Designing a nanobody against the Rho-binding antiterminator

The target is the Rho-binding antiterminator of Serratia proteamaculans, and the sequence used may be one domain of it. The site considered here combines a helical stretch near the start of the chain, bearing acidic and hydrophobic side chains, with a loop near the end.

Target sequence: MNRYQPINCDLHDFLEIACLYGYRLDVELVNGQRFQATALTIQTLANEGEFIYFDNQQVCRLDHLSAITPKERDALFGRIALTE

Starting nanobody (VHH): QVQLQESGGGLVQTGGSLRLSCKASGRTDNIIFTAWSRQAPGKQREFVASIGRSSGSTYYSGSVKGRFTVSRDNAKETVYLQMNDLKPEDSAVYYCAAIQSKSDDHGITPEEYWGRGTQVTVSS

Predicted structure:
């Protein structure tokens, strides 16, 4: 696993909000994988990086996320691209 | 702590345009992002567009992408929603919301602030 590169602060905030509101997300990964799961929490692991935990037992380092999209109609944001 | 006031709604013909404004007052320096949502009678409120504070990045629902543009004027503490090529399905009360980050000793606590809404009616 390569060295973690922190993501943009706005993007981090969207992920934190998703966890706090328990949004079900359509998750796109930089490796092309895609799944839907409910965001649970973000944890920082010393010397490893920041990780988001989902209810489908997926754990993703934040810099491996390509995009997230909340599925709730009344969500406070739409699709967020985390990679340029 | 943050007060939001929408304006610019009204009656417009199909294919027309409107520009909504969301003026923020109070403690605006902690806003993470500002979002536009809408609610038609008998329907659930739905996301329309948002703009982030730091990057100014914009995000759109699929139903409005290409027709609506969100922008910001920091000097006026105002976020705009330019709505072009309006359709009857766009008729709704439009709300702006600000998500404010309240940092404390225990981390981030987001707070939502909502305006009262402005009616947009698109006639066929």
């Amino acid at each position: 696993m390569n060295r973690y590169q922190p993501i943009n602060c706005d993007l981090h905030d969207f992920l934190e909000i998703a966890c706090l509101y328990g949004y079900r997300l359509d998750v796109e990964l930089v490796n092309g994988q895609r799944f839907q799961a409910t965001a649970l929490t973000i944890q920082t692991l010393a010397n490893e990086g920041e990780f988001i935990y989902f209810d489908n037992q997926q754990v993703c380092r934040l810099d491996h996320l390509s995009a997230i999209t909340p599925k709730e109609r009344d969500a406070l944001f739409g699709r967020i691209a985390l990679t340029e | 702590q943050v007060q939001l006031q929408e304006s610019g709604g009204g009656l417009v013909q199909t294919g027309g345009s409107l520009r909504l404004s969301c003026k923020a007052s109070g403690r605006t320096d902690n806003i993470i992002f500002t979002a536009w949502s809408r609610q038609a009678p008998g329907k659930q409120r739905e996301f329309v567009a948002s703009i982030g504070r730091s990057s100014g990045s914009t995000y759109y629902s699929g139903s409005v992408k290409g027709r609506f543009t969100v922008s910001r004027d920091n000097a006026k503490e105002t976020v705009y929603l330019q709505m072009n090529d309006l359709k009857p399905e766009d008729s709704a009360v439009y709300y702006c919301a600000a998500i404010q980050s309240k940092s404390d000793d225990h981390g981030i606590t987001p707070e939502e602030y909502w305006g009262r809404g402005t009616q947009v009616t698109v006639s066929s």

All structures and binding effects below are computed, not measured. Numbering runs sequentially along each chain rather than by an antibody scheme, and residues belong to the nanobody unless marked as the target's. Each design is made from the parent, meaning the best design so far.

1. The starting nanobody has no reliable placement on the target, so no contacts can be assigned to Tyr59 in CDR2 or Ser101 in CDR3. What does Y59M+S101L do? Predicted binding is far stronger, and this design becomes the parent. Met59 lies against target Phe14 and the target loop residues Phe77, Gly78, Arg79 and Ile80, while Leu101 only grazes target Glu16, Ile17 and Leu20. Flexible, nonpolar methionine plausibly suits the junction of helix and loop, although the effects of the two mutations cannot be separated.

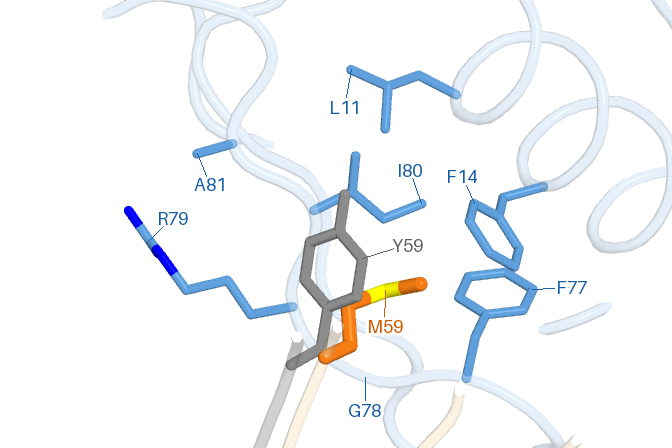
Y59M, with the old side chain gray, the new one orange and target residues blue, including Phe14, Phe77, Arg79 and Ile80. The close-ups each come from a single predicted structure, whose polar contacts are dashed; the text goes by what most predictions agree on, which may be fewer bonds.

2. Arg53 in CDR2 hydrogen-bonds through its backbone to target Asp10. How does R53K fare? The mutation is predicted to be neutral, and the parent stays. Lys53 makes the same bond, probably because a main-chain contact depends little on which long, positive side chain is attached.

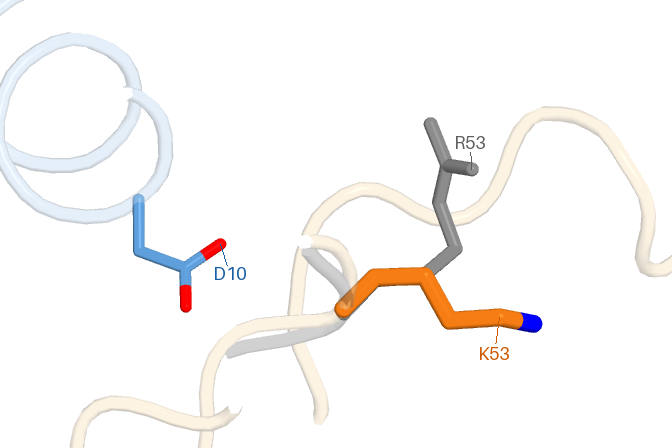
R53K beside target Asp10.

3. Ala35 in CDR1 touches target Leu76, and Pro110 in CDR3 rests on target Leu20 and Tyr21. What follows from A35P+P110R? The design is predicted to bind far worse and is set aside. It has no dependable placement on the target. Proline may distort the backbone at position 35, or a long, charged arginine may fit poorly where a compact ring met hydrophobic side chains.

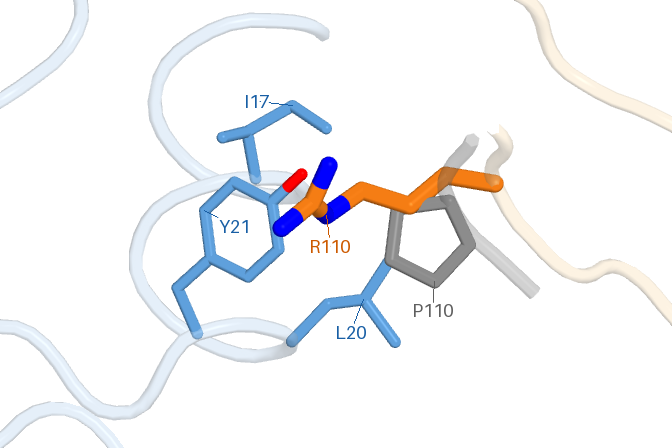
P110R laid onto the parent's pose, with target Ile17, Leu20 and Tyr21.

4. Ile32 in CDR1 contacts target Asp13 and Ile17. What happens when I32V trims it by one carbon? The design is expected to be a stronger binder and becomes the parent. Val32 touches only target Asp13, while Leu101 now settles against target Ile17 and framework Glu46 forms a salt bridge with target Arg73. The smaller side chain may let its neighbors seat more closely.

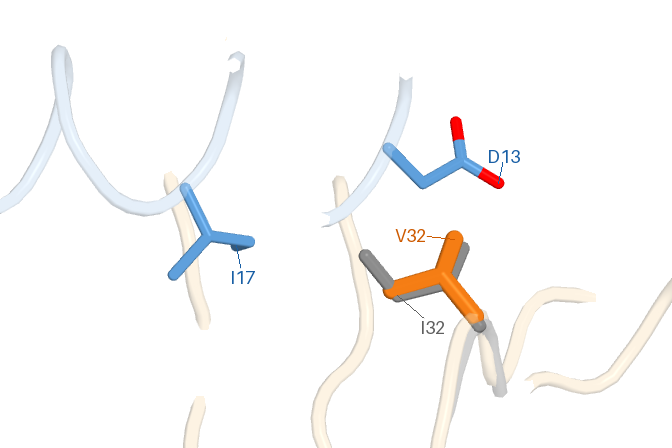
I32V with target Asp13 and Ile17.

5. In CDR2, Ser54 and Ser57 both hydrogen-bond through their backbones to target Asp10. Ser57 also lies against that aspartate and makes side-chain hydrogen bonds to it and to target Asn8. What is the effect of S54K+S57P? The pair is favored by the calculation and is carried forward. Lys54 keeps its backbone bond, rests against target Asp10 and adds a salt bridge to target Asp13. Pro57 gives up the serine's bonds but contacts target Asp10 and Leu11, and Ser50 now meets target Phe77. A positive charge beside the acidic patch and a stiffer loop could each contribute.

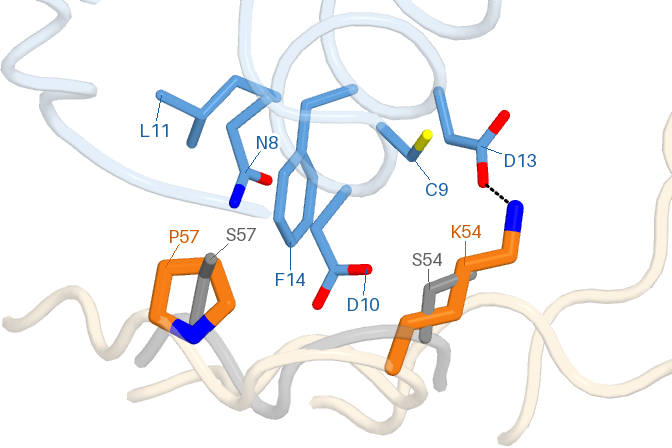
S54K+S57P with target residues including Asn8, Asp10, Leu11 and Asp13.

6. Lys102 and Asp105 in CDR3 have no lasting contact with the target. How does K102R+D105P compare with the parent? Predicted binding is about the same, and neither mutation is kept. Arg102 and Pro105 also find no steady partner, which suggests that this part of the loop lies outside the interface.

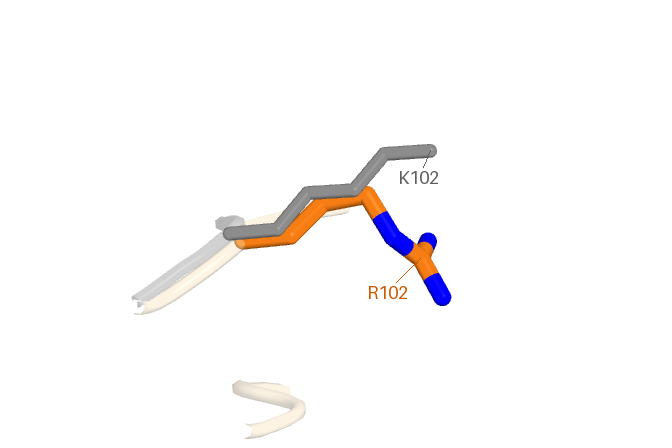
K102R, with no target residue close enough to be drawn.

7. Glu112 in CDR3 hydrogen-bonds to target Tyr21 and lies against both that ring and target Leu76. What does E112Y do? The mutation is predicted to be strongly deleterious, so the parent stands. The nanobody can no longer be placed with confidence. A bulky ring probably cannot reproduce the way glutamate fits here while accepting a hydrogen bond from the target's hydroxyl group.

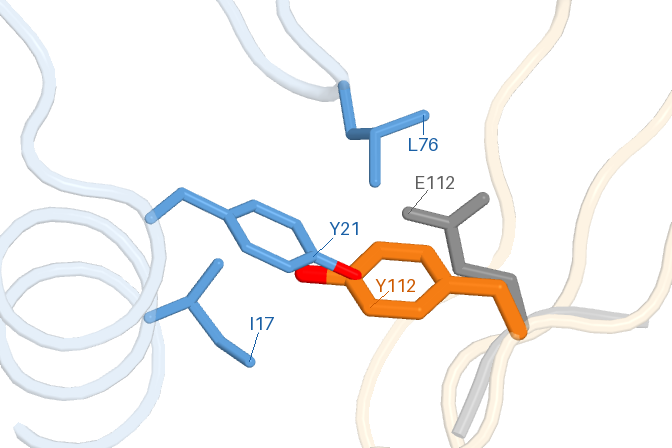
E112Y laid onto the parent's pose, with target Ile17, Tyr21 and Leu76.

8. In the current parent, Arg53 only brushes target Asp10, and Gly107 in CDR3 has no steady partner. What comes of R53K+G107Y? The design is expected to be a weaker binder and is dropped. Lys53 makes a backbone hydrogen bond to target Asp10, Phe33 gains contact with target Phe77, and Tyr107 stays unengaged. These contacts do not explain the loss. Since R53K was neutral in an earlier parent, one possibility is that the loop needs glycine's flexibility at position 107.

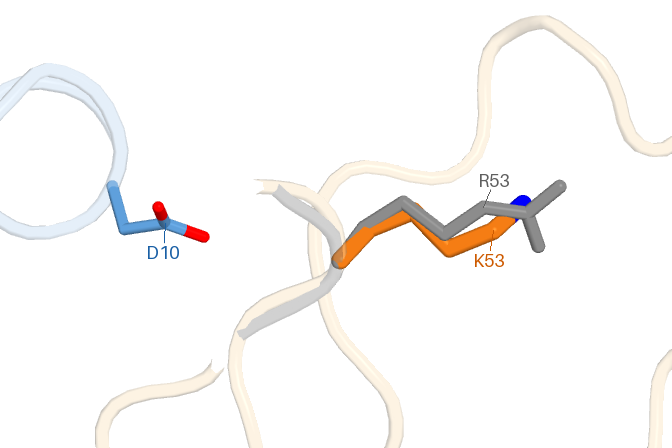
R53K next to target Asp10.

9. Lys54 has its backbone bond and close contact with target Asp10 and its salt bridge to target Asp13, while Ile108 in CDR3 rests on target Leu20. How does K54Y+I108F fare? Predicted binding is far weaker, and the parent is retained. Tyr54 keeps the backbone bond and touches target Cys9 and Asp10, but cannot form the salt bridge. Phe108 only skims target Glu16 and Leu20. The lost charge pair, the looser fit at position 108, or both may be responsible.

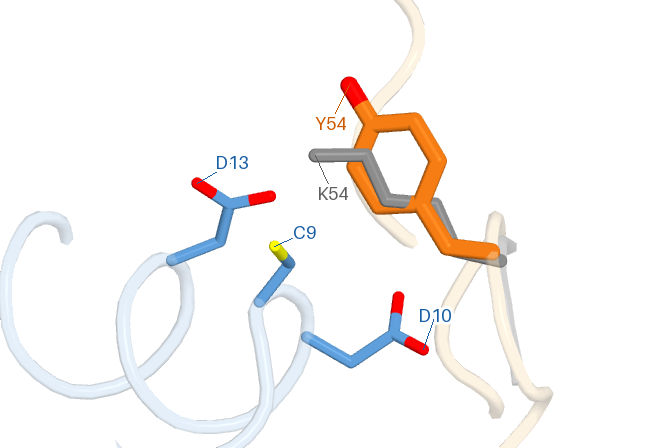
K54Y with target Cys9, Asp10 and Asp13.

10. Glu112 combines a hydrogen bond to target Tyr21 with packing against target Tyr21 and Leu76. What if E112I makes the side chain purely nonpolar? The design is strongly disfavored by the calculation and is discarded. Ile112 still touches both target residues but offers no hydrogen bond. This single change suggests that the carboxylate matters and that hydrophobic contact alone cannot replace it.

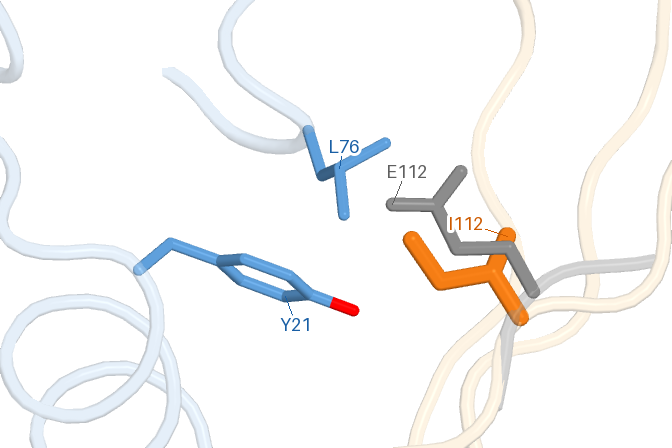
E112I with target Tyr21 and Leu76.

11. Lys54 engages target Asp10 and Asp13, and Glu112 engages target Tyr21 and Leu76. What is the result of K54R+E112V? The design is predicted to bind far worse, leaving the parent in place. Arg54 keeps the backbone bond, touches target Cys9 and forms salt bridges to both aspartates, and framework Phe47 gains contact with target Ala75. Val112 merely touches target Tyr21. Given design 10, losing the glutamate is the likelier cause, and the added contacts evidently do not compensate.

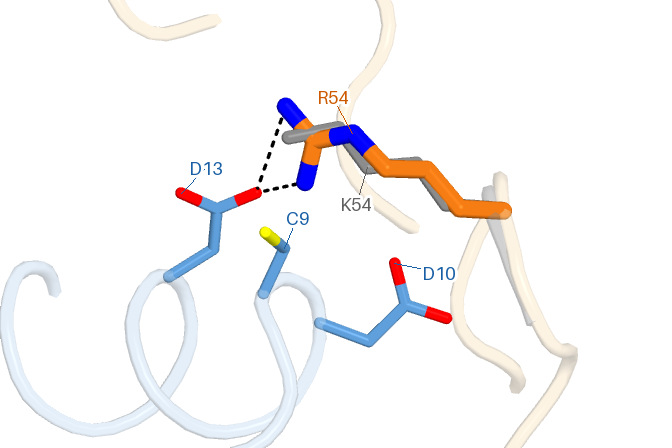
K54R with target Cys9, Asp10 and Asp13.

12. Phe33 in CDR1 sits among target Phe14, Ile17 and Leu76, while Lys54 faces target Asp10 and Asp13. What does F33E+K54R do? The pair is predicted to be highly deleterious and is not adopted. No trustworthy bound arrangement emerges. Putting a carboxylate into a hydrophobic cluster seems more costly than exchanging positive side chains, although neither mutation is tested alone.

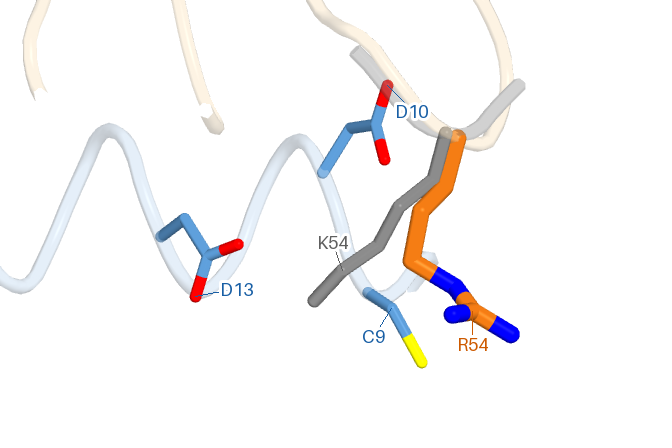
K54R laid onto the parent's pose, with target Cys9, Asp10 and Asp13.

13. In CDR2, Gly52 lightly touches target Asp10 and Phe14, and Ser55 hydrogen-bonds to target Asn8 and, through its backbone, to target Asp10. How does G52N+S55T compare? It is expected to be a far weaker binder, so the parent stays. Its position on the target is uncertain. Both mutations add bulk, which might crowd the turn that wraps around target Asp10.

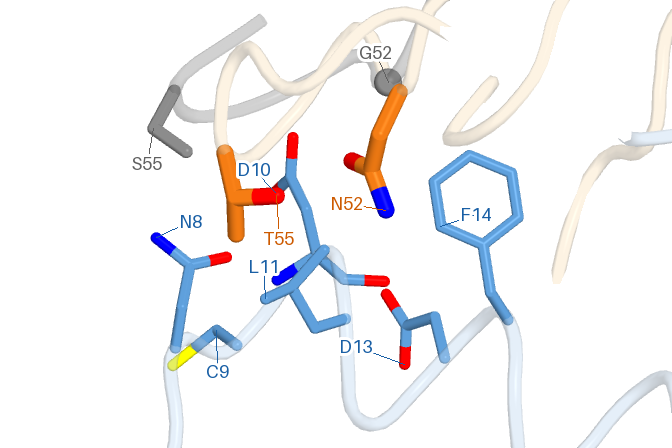
G52N+S55T laid onto the parent's pose, with target residues including Asn8, Asp10 and Phe14.

14. Pro110 lies on target Leu20 and Tyr21, and Glu112 bonds to that tyrosine and touches target Leu76. What happens with the smaller residues of P110A+E112G? Predicted binding is much weaker, and the design is set aside. The calculation finds no convincing placement. Removing the glutamate could be enough, as its single mutations suggest, so the proline's share remains unknown.

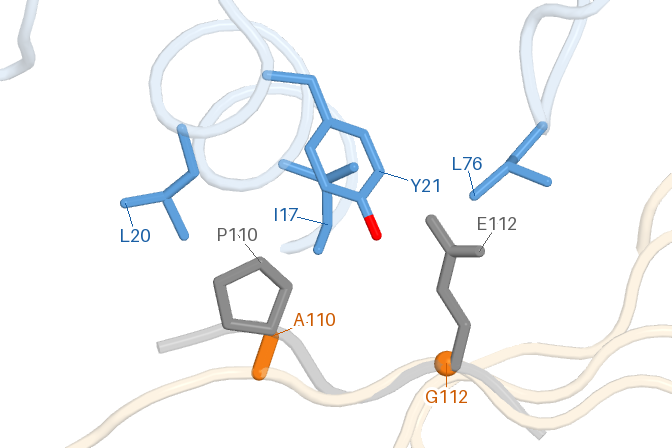
P110A+E112G laid onto the parent's pose, with target Ile17, Leu20, Tyr21 and Leu76.

15. Lys102 has no persistent contact with the target. What does K102R do by itself? The mutation is predicted to be neutral and is not kept. Arg102 is likewise unengaged, and although Phe33 picks up contact with target Phe77, that brings no evident gain. Either positive side chain appears acceptable here, in agreement with design 6.

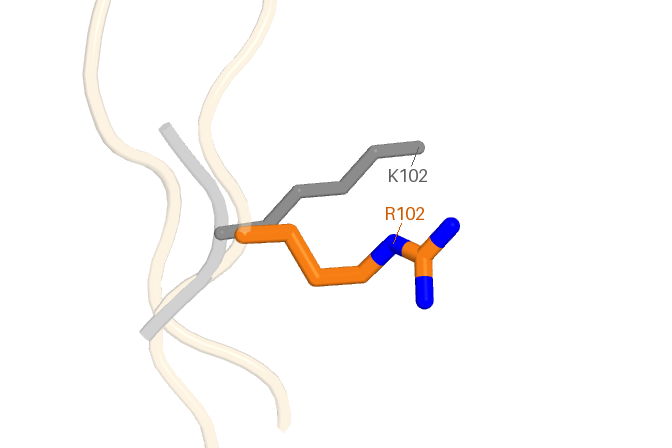
K102R, with no target residue near enough to show.

16. Gly52 grazes target Asp10 and Phe14, and Leu101 leans on target Ile17. What follows from G52Y+L101R? The design is heavily disfavored by the calculation and is dropped. Tyr52 hydrogen-bonds to target Asp10 and Asp13 and touches target Phe14, while Arg101 and Arg53 form salt bridges to target Asp13. Phe33 and Pro57 also gain contacts. However, position 101 leaves target Ile17, Lys54 loses its backbone bond, and Gln44 and Ser50 part from target Arg73 and Phe77, respectively. The new interactions seem to come at the cost of the parent's fit.

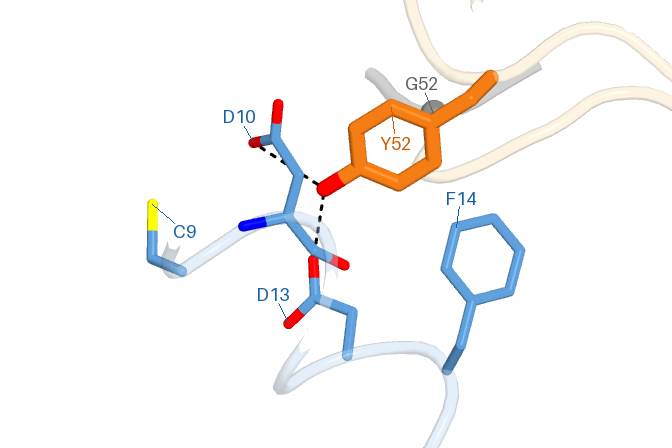
G52Y with target Cys9, Asp10, Asp13 and Phe14.

17. Arg53 is just within reach of target Asp10, and Gly56, also in CDR2, bonds to that aspartate through its backbone. How does R53W+G56T fare? It is predicted to bind much worse, and the parent remains. Trp53 finds no steady partner, and Thr56 touches target Phe14 instead of making the backbone bond. Leu101 gains contact with target Asp13, but Lys54 loses both its backbone bond and its salt bridge, and Gln44 leaves target Arg73. Branched threonine may reshape a turn that suits glycine, though tryptophan could contribute too.

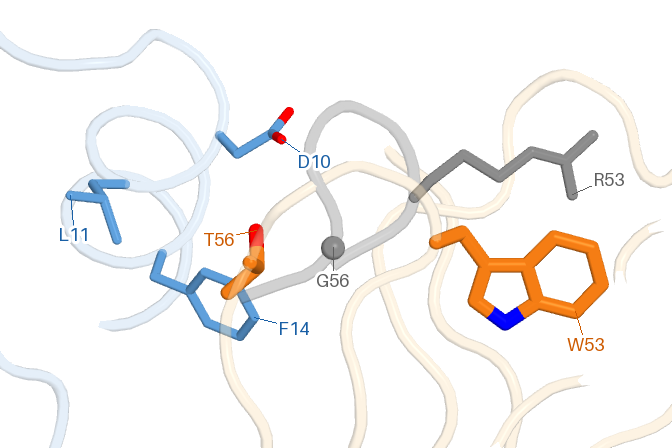
R53W+G56T with target Asp10, Leu11 and Phe14.

18. Phe33 contacts target Phe14, Ile17 and Leu76, and Ile108 contacts target Leu20. What is the effect of F33N+I108L? Predicted binding is far weaker, and neither mutation is carried forward. The complex has no well-defined arrangement. As in design 12, a polar residue replaces a ring in hydrophobic surroundings. That is the more likely problem, though the altered branching at position 108 may also matter.

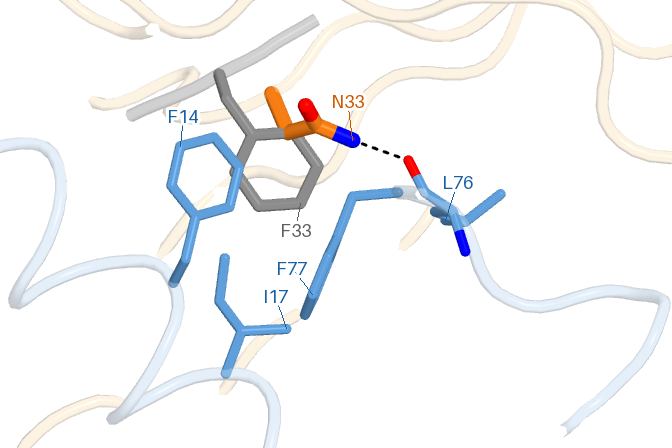
F33N laid onto the parent's pose, with target Phe14, Ile17, Leu76 and Phe77.

19. Ile51 in CDR2 makes glancing contact with target Phe14, and Leu101 rests on target Ile17. What does I51F+L101I do? The design is expected to be a much weaker binder, and the parent stands. With no reliable placement, there are no new contacts to explain the result. Both positions stay hydrophobic, so shape is a plausible cause, through either the larger ring or the branch closer to the backbone.

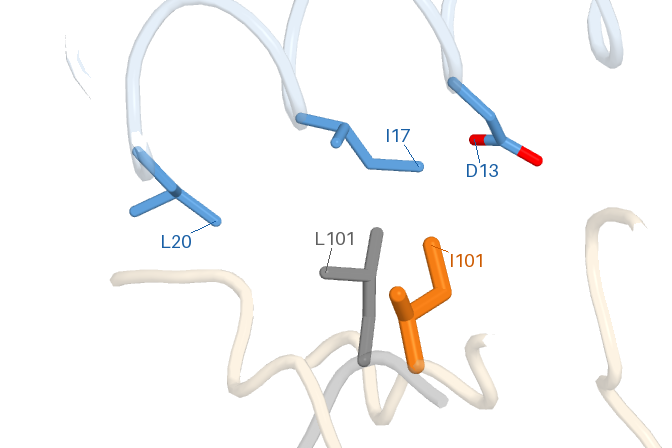
L101I laid onto the parent's pose, with target Asp13, Ile17 and Leu20.

The best overall is design 5, which carries I32V+S54K+S57P+Y59M+S101L. It is predicted to bind far better than the starting nanobody, and its interface is modelled with moderate confidence.

Final sequence: QVQLQESGGGLVQTGGSLRLSCKASGRTDNIVFTAWSRQAPGKQREFVASIGRKSGPTMYSGSVKGRFTVSRDNAKETVYLQMNDLKPEDSAVYYCAAIQLKSDDHGITPEEYWGRGTQVTVSS

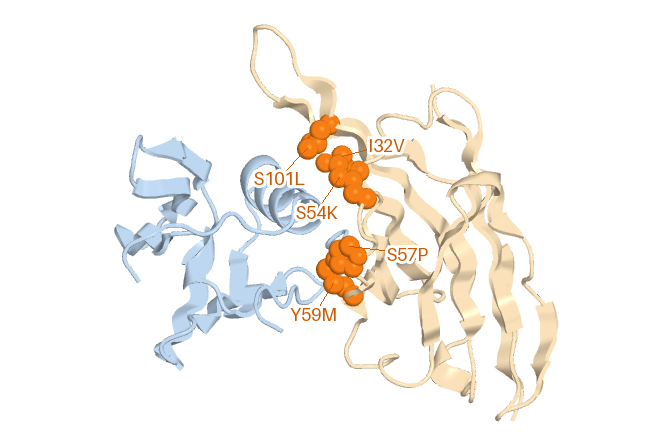
The whole final complex, with the target pale blue, the nanobody pale orange and the side chains that differ from the start as orange spheres.

The predictions favor a binder that covers this target's hydrophobic surface with well-fitted nonpolar side chains. Phe33 and Met59 each span the target's helix and loop, while Ile99, Leu101, Ile108 and Pro110 line target Ile17, Leu20 and Tyr21. At position 32, valine is preferred to the larger isoleucine. Ala35 and the framework residues Phe47 and Trp114 gather around target Leu76, and Gln44, Glu46 and the backbone of Phe47 meet target Arg73.

The predictions also favor polar contacts at both ends of the target's helical stretch. At one end, a compact CDR2 turn with Gly52, Ser55, Gly56 and Pro57 offers backbone hydrogen bonds to target Asp10, and positive Lys54 pairs with target Asp13. At the other, Glu112 hydrogen-bonds to target Tyr21, and this glutamate is the preference best supported by single mutations.

The calculations argue against replacing Glu112 and, on the less direct evidence of paired mutations, against polar residues at position 33 or extra bulk at the CDR2 glycines. The changes tried at positions 102 and 105 make little difference. Extra salt bridges or hydrogen bonds bring no net predicted benefit in designs that give up the established contacts.